Q: The target is the bacterial small ribosomal subunit protein bS6: MNSYALTLVLKTDLDEKVRKELLESVTKKFEKIGKTDSAKASTVKEDLWGARDLAYPIKHQTKGWYAHYLFDADPQVAASLDKTLKIEEDILRYLLVRV

The starting antibody Fv is: VH: EVQLVESGGGLVQPGGSLRLSCAASGFTFSKNFMNWVRQAPGKGLEWVGEIKDKRYDYTTHYAESVKGRFTISRDDSKNSLYLQMNSLKTEDTAVYYCARILRYPSLLMKDDTPGEPWGQGTTVTVSS VL: DIVMTQTPLSLSVTPGQPASISCKSSQSLVSLSDIIFLNWVLQKPGQSPQRLIYEGSIRDSGVPDRFSGSGSGTDFTLKISRVEAEDVGVYYCMQLLEGYTFGQGTKLEIK

The two are predicted to dock like this:
Amino acid sequence: MNSYALTLVLKTDLDEKVRKELLESVTKKFEKIGKTDSAKASTVKEDLWGARDLAYPIKHQTKGWYAHYLFDADPQVAASLDKTLKIEEDILRYLLVRV
Amino acid sequence: EVQLVESGGGLVQPGGSLRLSCAASGFTFSKNFMNWVRQAPGKGLEWVGEIKDKRYDYTTHYAESVKGRFTISRDDSKNSLYLQMNSLKTEDTAVYYCARILRYPSLLMKDDTPGEPWGQGTTVTVSS
Amino acid sequence: DIVMTQTPLSLSVTPGQPASISCKSSQSLVSLSDIIFLNWVLQKPGQSPQRLIYEGSIRDSGVPDRFSGSGSGTDFTLKISRVEAEDVGVYYCMQLLEGYTFGQGTKLEIK
């Protein structure tokens, strides 16, 4: 069980519904998995910053929609999450690091 | 303008203790990790340790050379960073810098304080 | 700790000529996110260190385009296409993956 930080920078032109569904699909991977550790899954700290101007363009975008998460997970969950995030077209950039 | 000012350096005997301070201004100190880096006379840079912000419960990480002897703390209400140094050795003689080091600058927003400010340093001499 | 090894440790260059500094890490600096946790830092004489390159290859604001960073995995290079007098100082590579460690430094002087 390790502590992780995940920063997501999403496209700003997503519908609010699409954005919420995307964020939920990401957070489901580390929020609640089984019955034995359900109290641990409730320790996810979410911080939504919304749309911001980027310091430099990413994939020709000058703005990004920021979300930040702190969570505990096994290394296997973090590796699985990383594989999913790499192929998501609506995520401009992400940072998944152990803290 | 962003400033970091170290203080508290001086001469101390081996086995002694010293506490360094770093006063920060011009950026939102409480939302930033802070670091101590040292430089022995005529030598290169050596990272000493890092303290995270409140979002990460102020957890710390130290170089092996100082682990168990040095303690980093902060007071966000005073925009201040501290380094408590115990059981000092002659090899701890150095200029000590406080610094804001960003691991991932490409995630910066336009309104974030850019750059990695370093202080001018405070000198610690550990000698008999 | 991740060990960072720089070569050369000293470099004397005629103005206008290129310079190249190598940095090798004891383990890969590429994270799960395919981010390169390597910076290049310059300490000019009598000054505090300043960042030049971050994430392996991205120039910091105000850094001339004659500076370029490259490499991945464990092998990284800083190049200066045309050295100028203002470029003198000590160059460090620095890993940021687990803790932070610096290379030994490369002192750049003008011939």
């Amino acid at each position: 069980m390790n502590s992780y930080a995940l920063t997501l920078v999403l496209k700003t032109d997503l519908d609010e519904k699409v954005r919420k569904e995307l964020l939920e699909s990401v957070t489901k991977k580390f929020e609640k998995i089984g019955k034995t550790d359900s109290a641990k899954a409730s320790t996810v700290k979410e911080d939504l910053w919304g749309a911001r101007d980027l310091a430099y363009p990413i994939k020709h975008q000058t703005k990004g929609w920021y979300a930040h998460y702190l969570f505990d997970a096994d290394p296997q969950v973090a590796a699985s999450l990383d594989k999913t995030l790499k192929i998501e077209e609506d995520i401009l950039r992400y940072l998944l690091v152990r803290v | 303008e962003v400033q970091l000012v170290e203080s508290g350096g001086g001469l101390v005997q081996p086995g002694g203790s010293l506490r360094l301070s770093c006063a920060a201004s011009g950026f939102t100190f409480s939302k930033n990790f802070m670091n101590w880096v040292r430089q022995a006379p005529g030598k290169g840079l050596e990272w000493v340790g890092e303290i995270k912000d409140k979002r990460y419960d102020y957890t710390t990480h130290y170089a092996e050379s100082v682990k168990g002897r040095f303690t980093i703390s902060r007071d966000d209400s005073k925009n201040s960073l501290y380094l408590q140094m115990n059981s000092l050795k002659t090899e701890d003689t150095a200029v000590y810098y406080c610094a804001r080091i960003l691991r991932y600058p490409s995630l910066l927003m336009k309104d974030d304080t850019p750059g990695e400010p370093w202080g001018q340093g405070t000198t610690v001499t550990v000698s008999s | 700790d991740i060990v960072m090894t720089q070569t050369p440790l000293s470099l004397s260059v005629t103005p206008g000529q290129p310079a190249s500094i190598s940095c090798k890490s004891s383990q890969s600096l590429v994270s799960l996110s395919d981010i390169i946790f390597l910076n290049w830092v310059l300490q000019k004489p009598g000054q505090s260190p300043q960042r030049l390159i971050y994430e392996g290859s991205i120039r910091d604001s105000g850094v001339p385009d004659r500076f370029s960073g490259s490499g991945s995995g464990t092998d990284f290079t800083l190049k200066i296409s045309r050295v100028e007098a203002e470029d003198v100082g000590v160059y460090y590579c620095m890993q940021l993956l687990e803790g932070y460690t610096f290379g030994q430094g490369t002192k750049l002087e003008i011939k």

How does it sit?

A: Heavy CDR-H3 lies across the target's strands and an adjoining loop, heavy CDR-H2 meets target H68, L70 and V99, and light CDR-L1 reaches a helix and a strand. All structures and binding effects here are computed, not measured. Numbering is sequential along each chain; antibody residues are marked heavy or light, and the rest are the target's.

Q: Is heavy K110Y worth making?

A: Probably not; binding is predicted to fall. The lysine rests against D53, and their backbones hydrogen-bond. The variant cannot be placed reliably, so the cause is unclear.

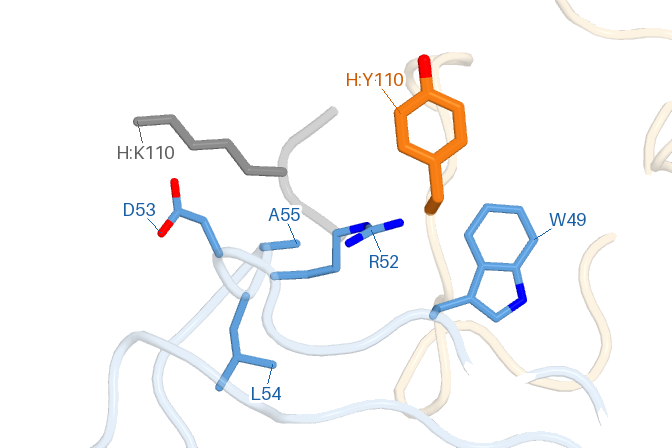
Heavy K110Y overlaid on the parent's pose near R52 and D53, with the old side chain gray, the new orange and target residues blue. Only one of the repeated predictions is pictured each time, with dashes for its possible hydrogen bonds; some don't hold up in repeat predictions, and the text doesn't count them.

Q: Would light S33F beat the parent?

A: It would probably fall short. The serine touches Y94 and hydrogen-bonds to the L96 backbone. Phenylalanine lacks the hydroxyl and may be too bulky, though its pose is uncertain.

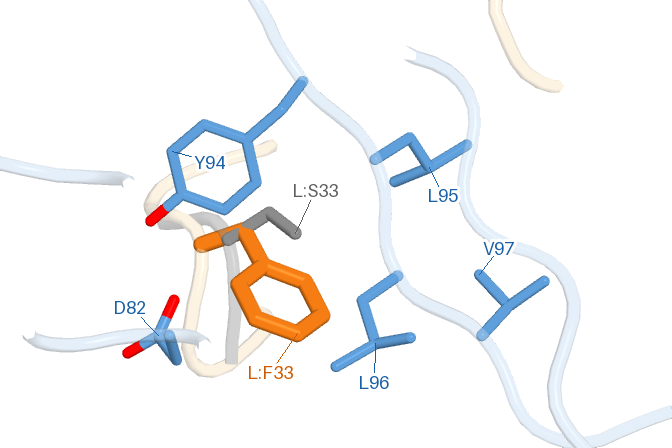
Light S33F near Y94 and L96.

Q: How does light S33W affect the favourability of binding?

A: It is predicted to drop. Again no dependable pose emerges, but both results suggest limited room here.

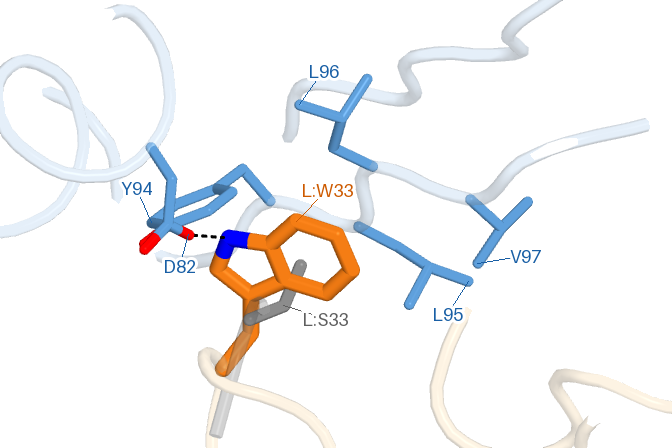
Light S33W near Y94 and L96.

Q: Is heavy R103P worthwhile?

A: Not for binding; little change is expected. Arginine only grazes V97 and R98, and proline makes no lasting contact, so there seems little to lose.

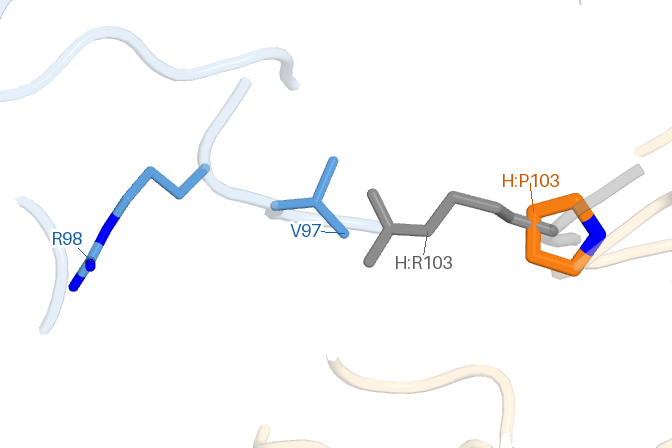
Heavy R103P near V97 and R98.

Q: If built, would light I35F outdo the parent?

A: Most likely, yes, and it becomes the new parent. Isoleucine has no stable contact, whereas phenylalanine reaches L95, and light F37 gains V97. The added hydrophobic packing may outweigh the heavy chain's lost contacts with V99 and Y66.

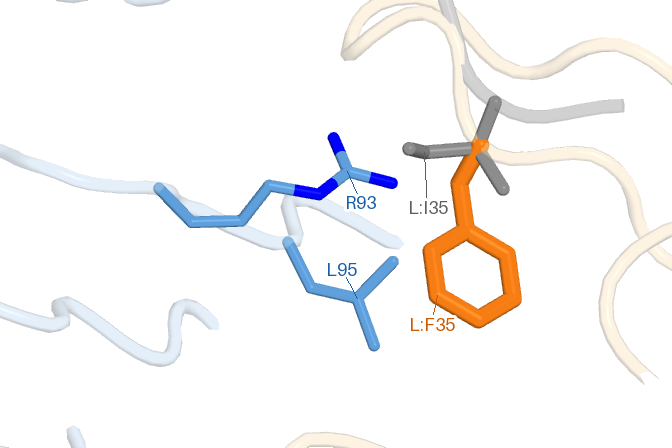
Light I35F near R93 and L95.

Q: What does heavy P105Q do to affinity?

A: Predicted affinity goes down. Proline sits against W49 and H68, while glutamine merely brushes target Y56. New hydrogen bonds elsewhere in the loop apparently cannot replace that ring packing.

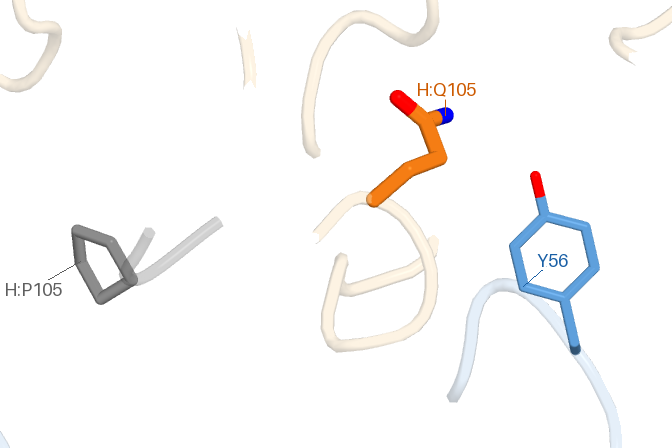
Heavy P105Q near target Y56, with the parent overlaid on the variant's pose.

Q: Is heavy R55F worth making?

A: Probably, yes. A large binding gain is predicted, and it carries forward. Arginine skims K45, W49 and L70; phenylalanine settles against K45, E46, D47, H68 and L70, its backbone hydrogen-bonding to K45. A flat ring plausibly covers this strand surface better than a flexible, charged chain. Heavy L107 also regains its backbone bond to Y66.

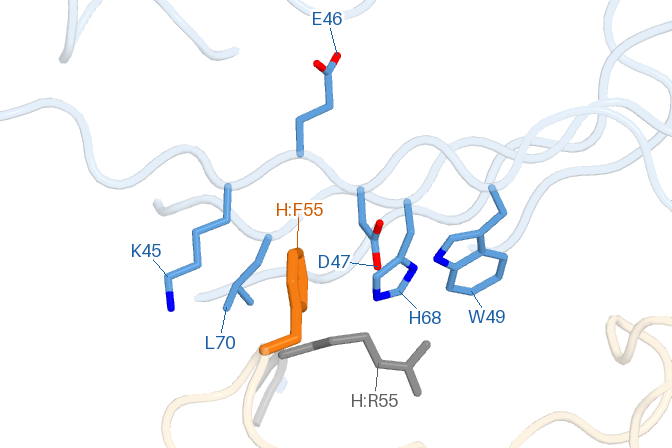
Heavy R55F near K45, H68 and L70.

Q: Would heavy L107H beat this parent?

A: They would probably be even. Leucine lies against T7, R93 and L95; histidine only grazes target A55 and Y56. Neighbours may compensate, as heavy P105 picks up T7 and W49, and heavy L108 takes over the Y66 bond.

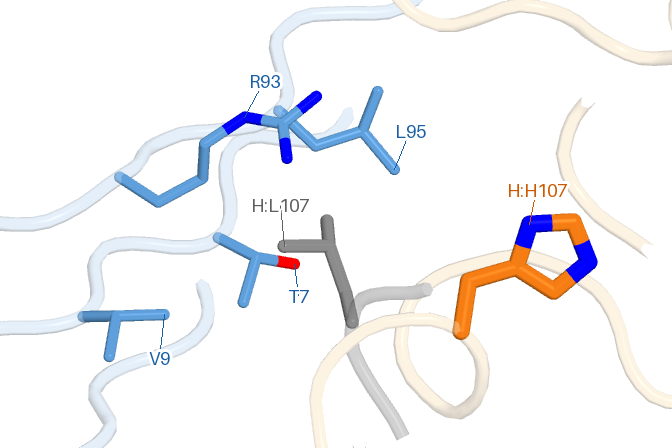
Heavy L107H near T7, R93 and L95.

Q: How does binding respond to light E98D?

A: It is predicted to hold steady. The shorter aspartate loses the salt bridge to R98, while the heavy L108 backbone bonds to Y66. The bridge may contribute little, or its loss may be offset.

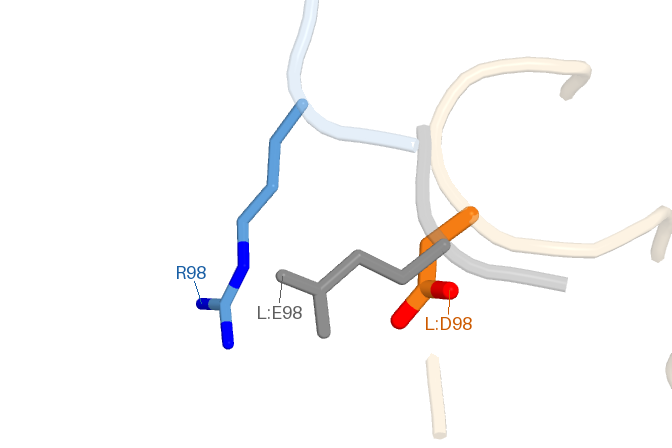
Light E98D near R98.

Q: Is there a case for heavy F55S?

A: Probably not; predicted binding falls sharply. Serine keeps the backbone bond to K45 but none of the ring's packing, and heavy D57 loses its salt bridge to K45. The backbone bond alone seems insufficient.

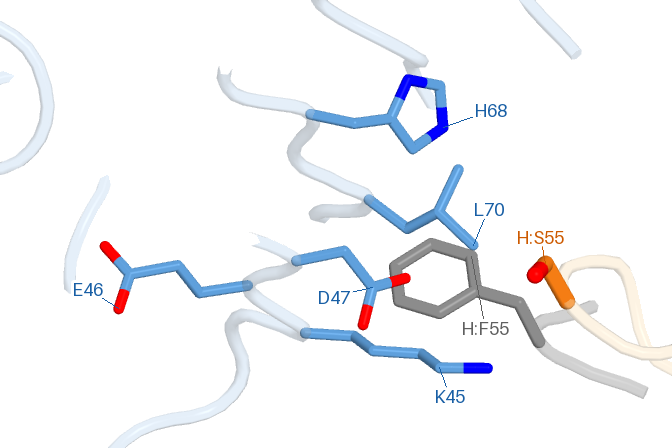
Heavy F55S near K45, H68 and L70.

Q: Would light F35H bind better than the parent?

A: Probably not; a tie is predicted, so phenylalanine stays. Histidine still meets L95 and adds a hydrogen bond to the Y94 backbone, suggesting either ring serves.

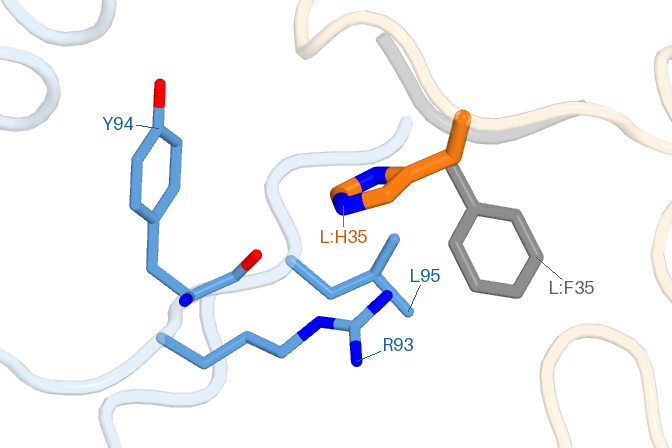
Light F35H near Y94 and L95.

Q: How does heavy F55T affect the favourability of binding?

A: It is expected to decline. Like serine, threonine retains the backbone bond but loses the packing and the neighbouring salt bridge. Its branched side chain is presumably too small to replace the ring.

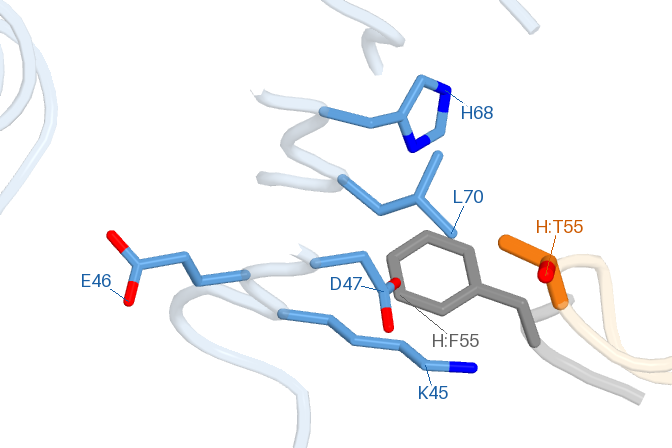
Heavy F55T near K45, H68 and L70.

Q: Is heavy M109P worthwhile?

A: Probably, yes. Binding is predicted to improve, making this the parent. Proline keeps methionine's contacts with W49, R52 and Y66. Heavy L108 gains W49, heavy K110 gains A55, and light Y54 hydrogen-bonds to target Y56, although light D34 loses its salt bridge to K86. Proline's restricted backbone may hold the loop in a shape that fits.

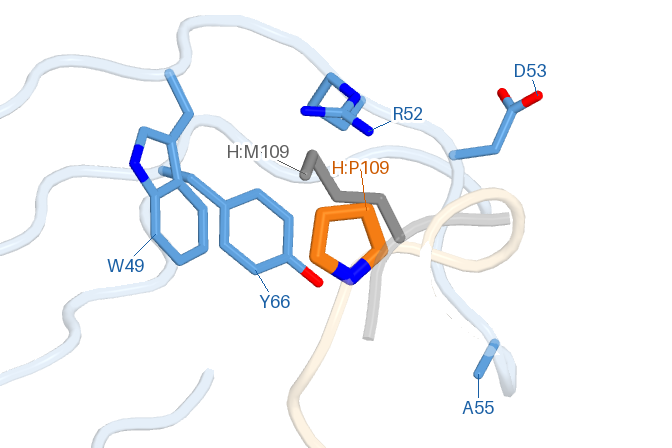
Heavy M109P near W49, R52 and Y66.

Q: If built, would heavy P109F come out ahead?

A: It would probably fall behind. Phenylalanine touches the same residues, but heavy Y104 shifts off L95 and heavy S106 leaves target Y56, suggesting a disturbed loop.

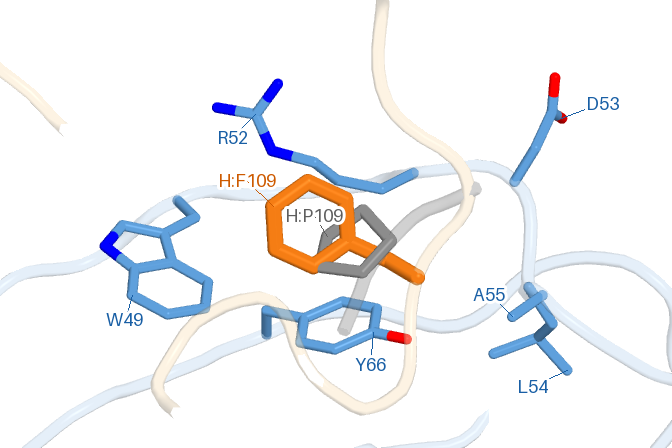
Heavy P109F near W49, R52 and Y66.

Q: What happens to affinity with heavy Y104R?

A: It is predicted to weaken. Arginine keeps tyrosine's L95 contact and adds a hydrogen bond to T7, so the contacts don't explain the loss. A charge may be unwelcome beside this hydrophobic residue.

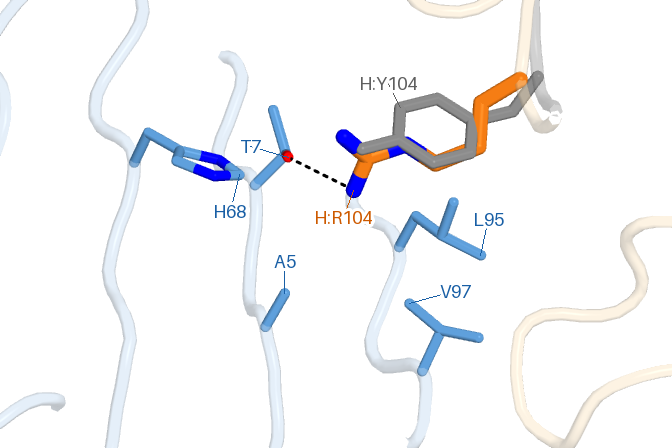
Heavy Y104R near T7 and L95.

Q: Is heavy L107V worth it?

A: Not for binding; no real change is expected. Valine still covers T7, R93 and L95, without the Y66 bond. Light CDR-L1 gains contacts with A78, D82 and K86, perhaps balancing losses at target A55 and Y56.

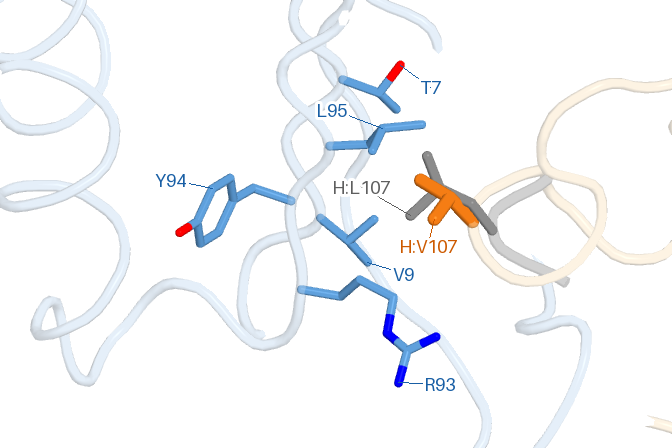
Heavy L107V near T7, R93 and L95.

Q: Would heavy P109W beat the parent?

A: Probably not; weaker binding is predicted. Tryptophan keeps proline's partners, but its loop neighbours lose packing against target W49, A55 and Y56. As with phenylalanine, bulk seems a poor trade for backbone restraint.

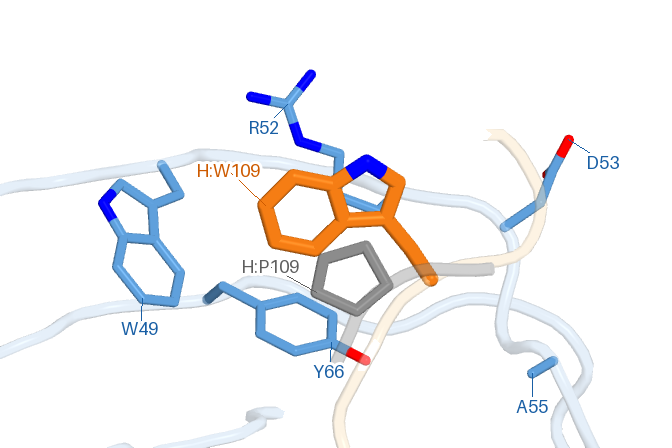
Heavy P109W near W49, R52 and Y66.

Q: How does heavy L107I affect binding?

A: It is predicted to stay about level, so leucine remains. Isoleucine extends the packing to V9 and Y94, but the hydrogen bonds to target Y66 and Y56 go, as does light F37's contact with L95. These changes may cancel.

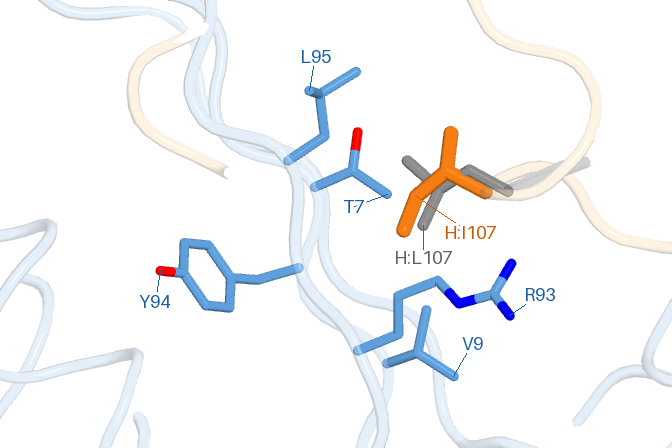
Heavy L107I near V9, Y94 and L95.

Q: Which design ranks highest overall?

A: The one combining the substitutions heavy R55F/M109P and light I35F, predicted to bind far better than the start, with a confidently modelled interface: VH: EVQLVESGGGLVQPGGSLRLSCAASGFTFSKNFMNWVRQAPGKGLEWVGEIKDKFYDYTTHYAESVKGRFTISRDDSKNSLYLQMNSLKTEDTAVYYCARILRYPSLLPKDDTPGEPWGQGTTVTVSS VL: DIVMTQTPLSLSVTPGQPASISCKSSQSLVSLSDFIFLNWVLQKPGQSPQRLIYEGSIRDSGVPDRFSGSGSGTDFTLKISRVEAEDVGVYYCMQLLEGYTFGQGTKLEIK

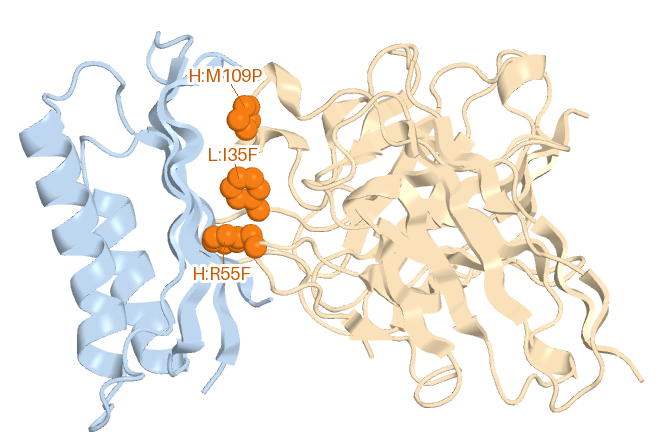
The final complex, with the target pale blue, the antibody pale orange, and heavy R55F/M109P and light I35F as orange spheres.

Q: What does this target want from a binder?

A: The predictions favour rings against its strands: phenylalanine at heavy 55 over K45, H68 and L70, tyrosine at heavy 104 on L95, and phenylalanine or histidine at light 35, also on L95. They favour proline at heavy 105 and 109 near W49, and keeping heavy K110 against D53 and the small light S33 beside the L96 backbone. Heavy 103, heavy 107 and light 98 appear more tolerant.

They argue against small polar residues at heavy 55, arginine at heavy 55 or 104, glutamine at heavy 105, and bulky aromatics at light 33, heavy 109 or heavy 110.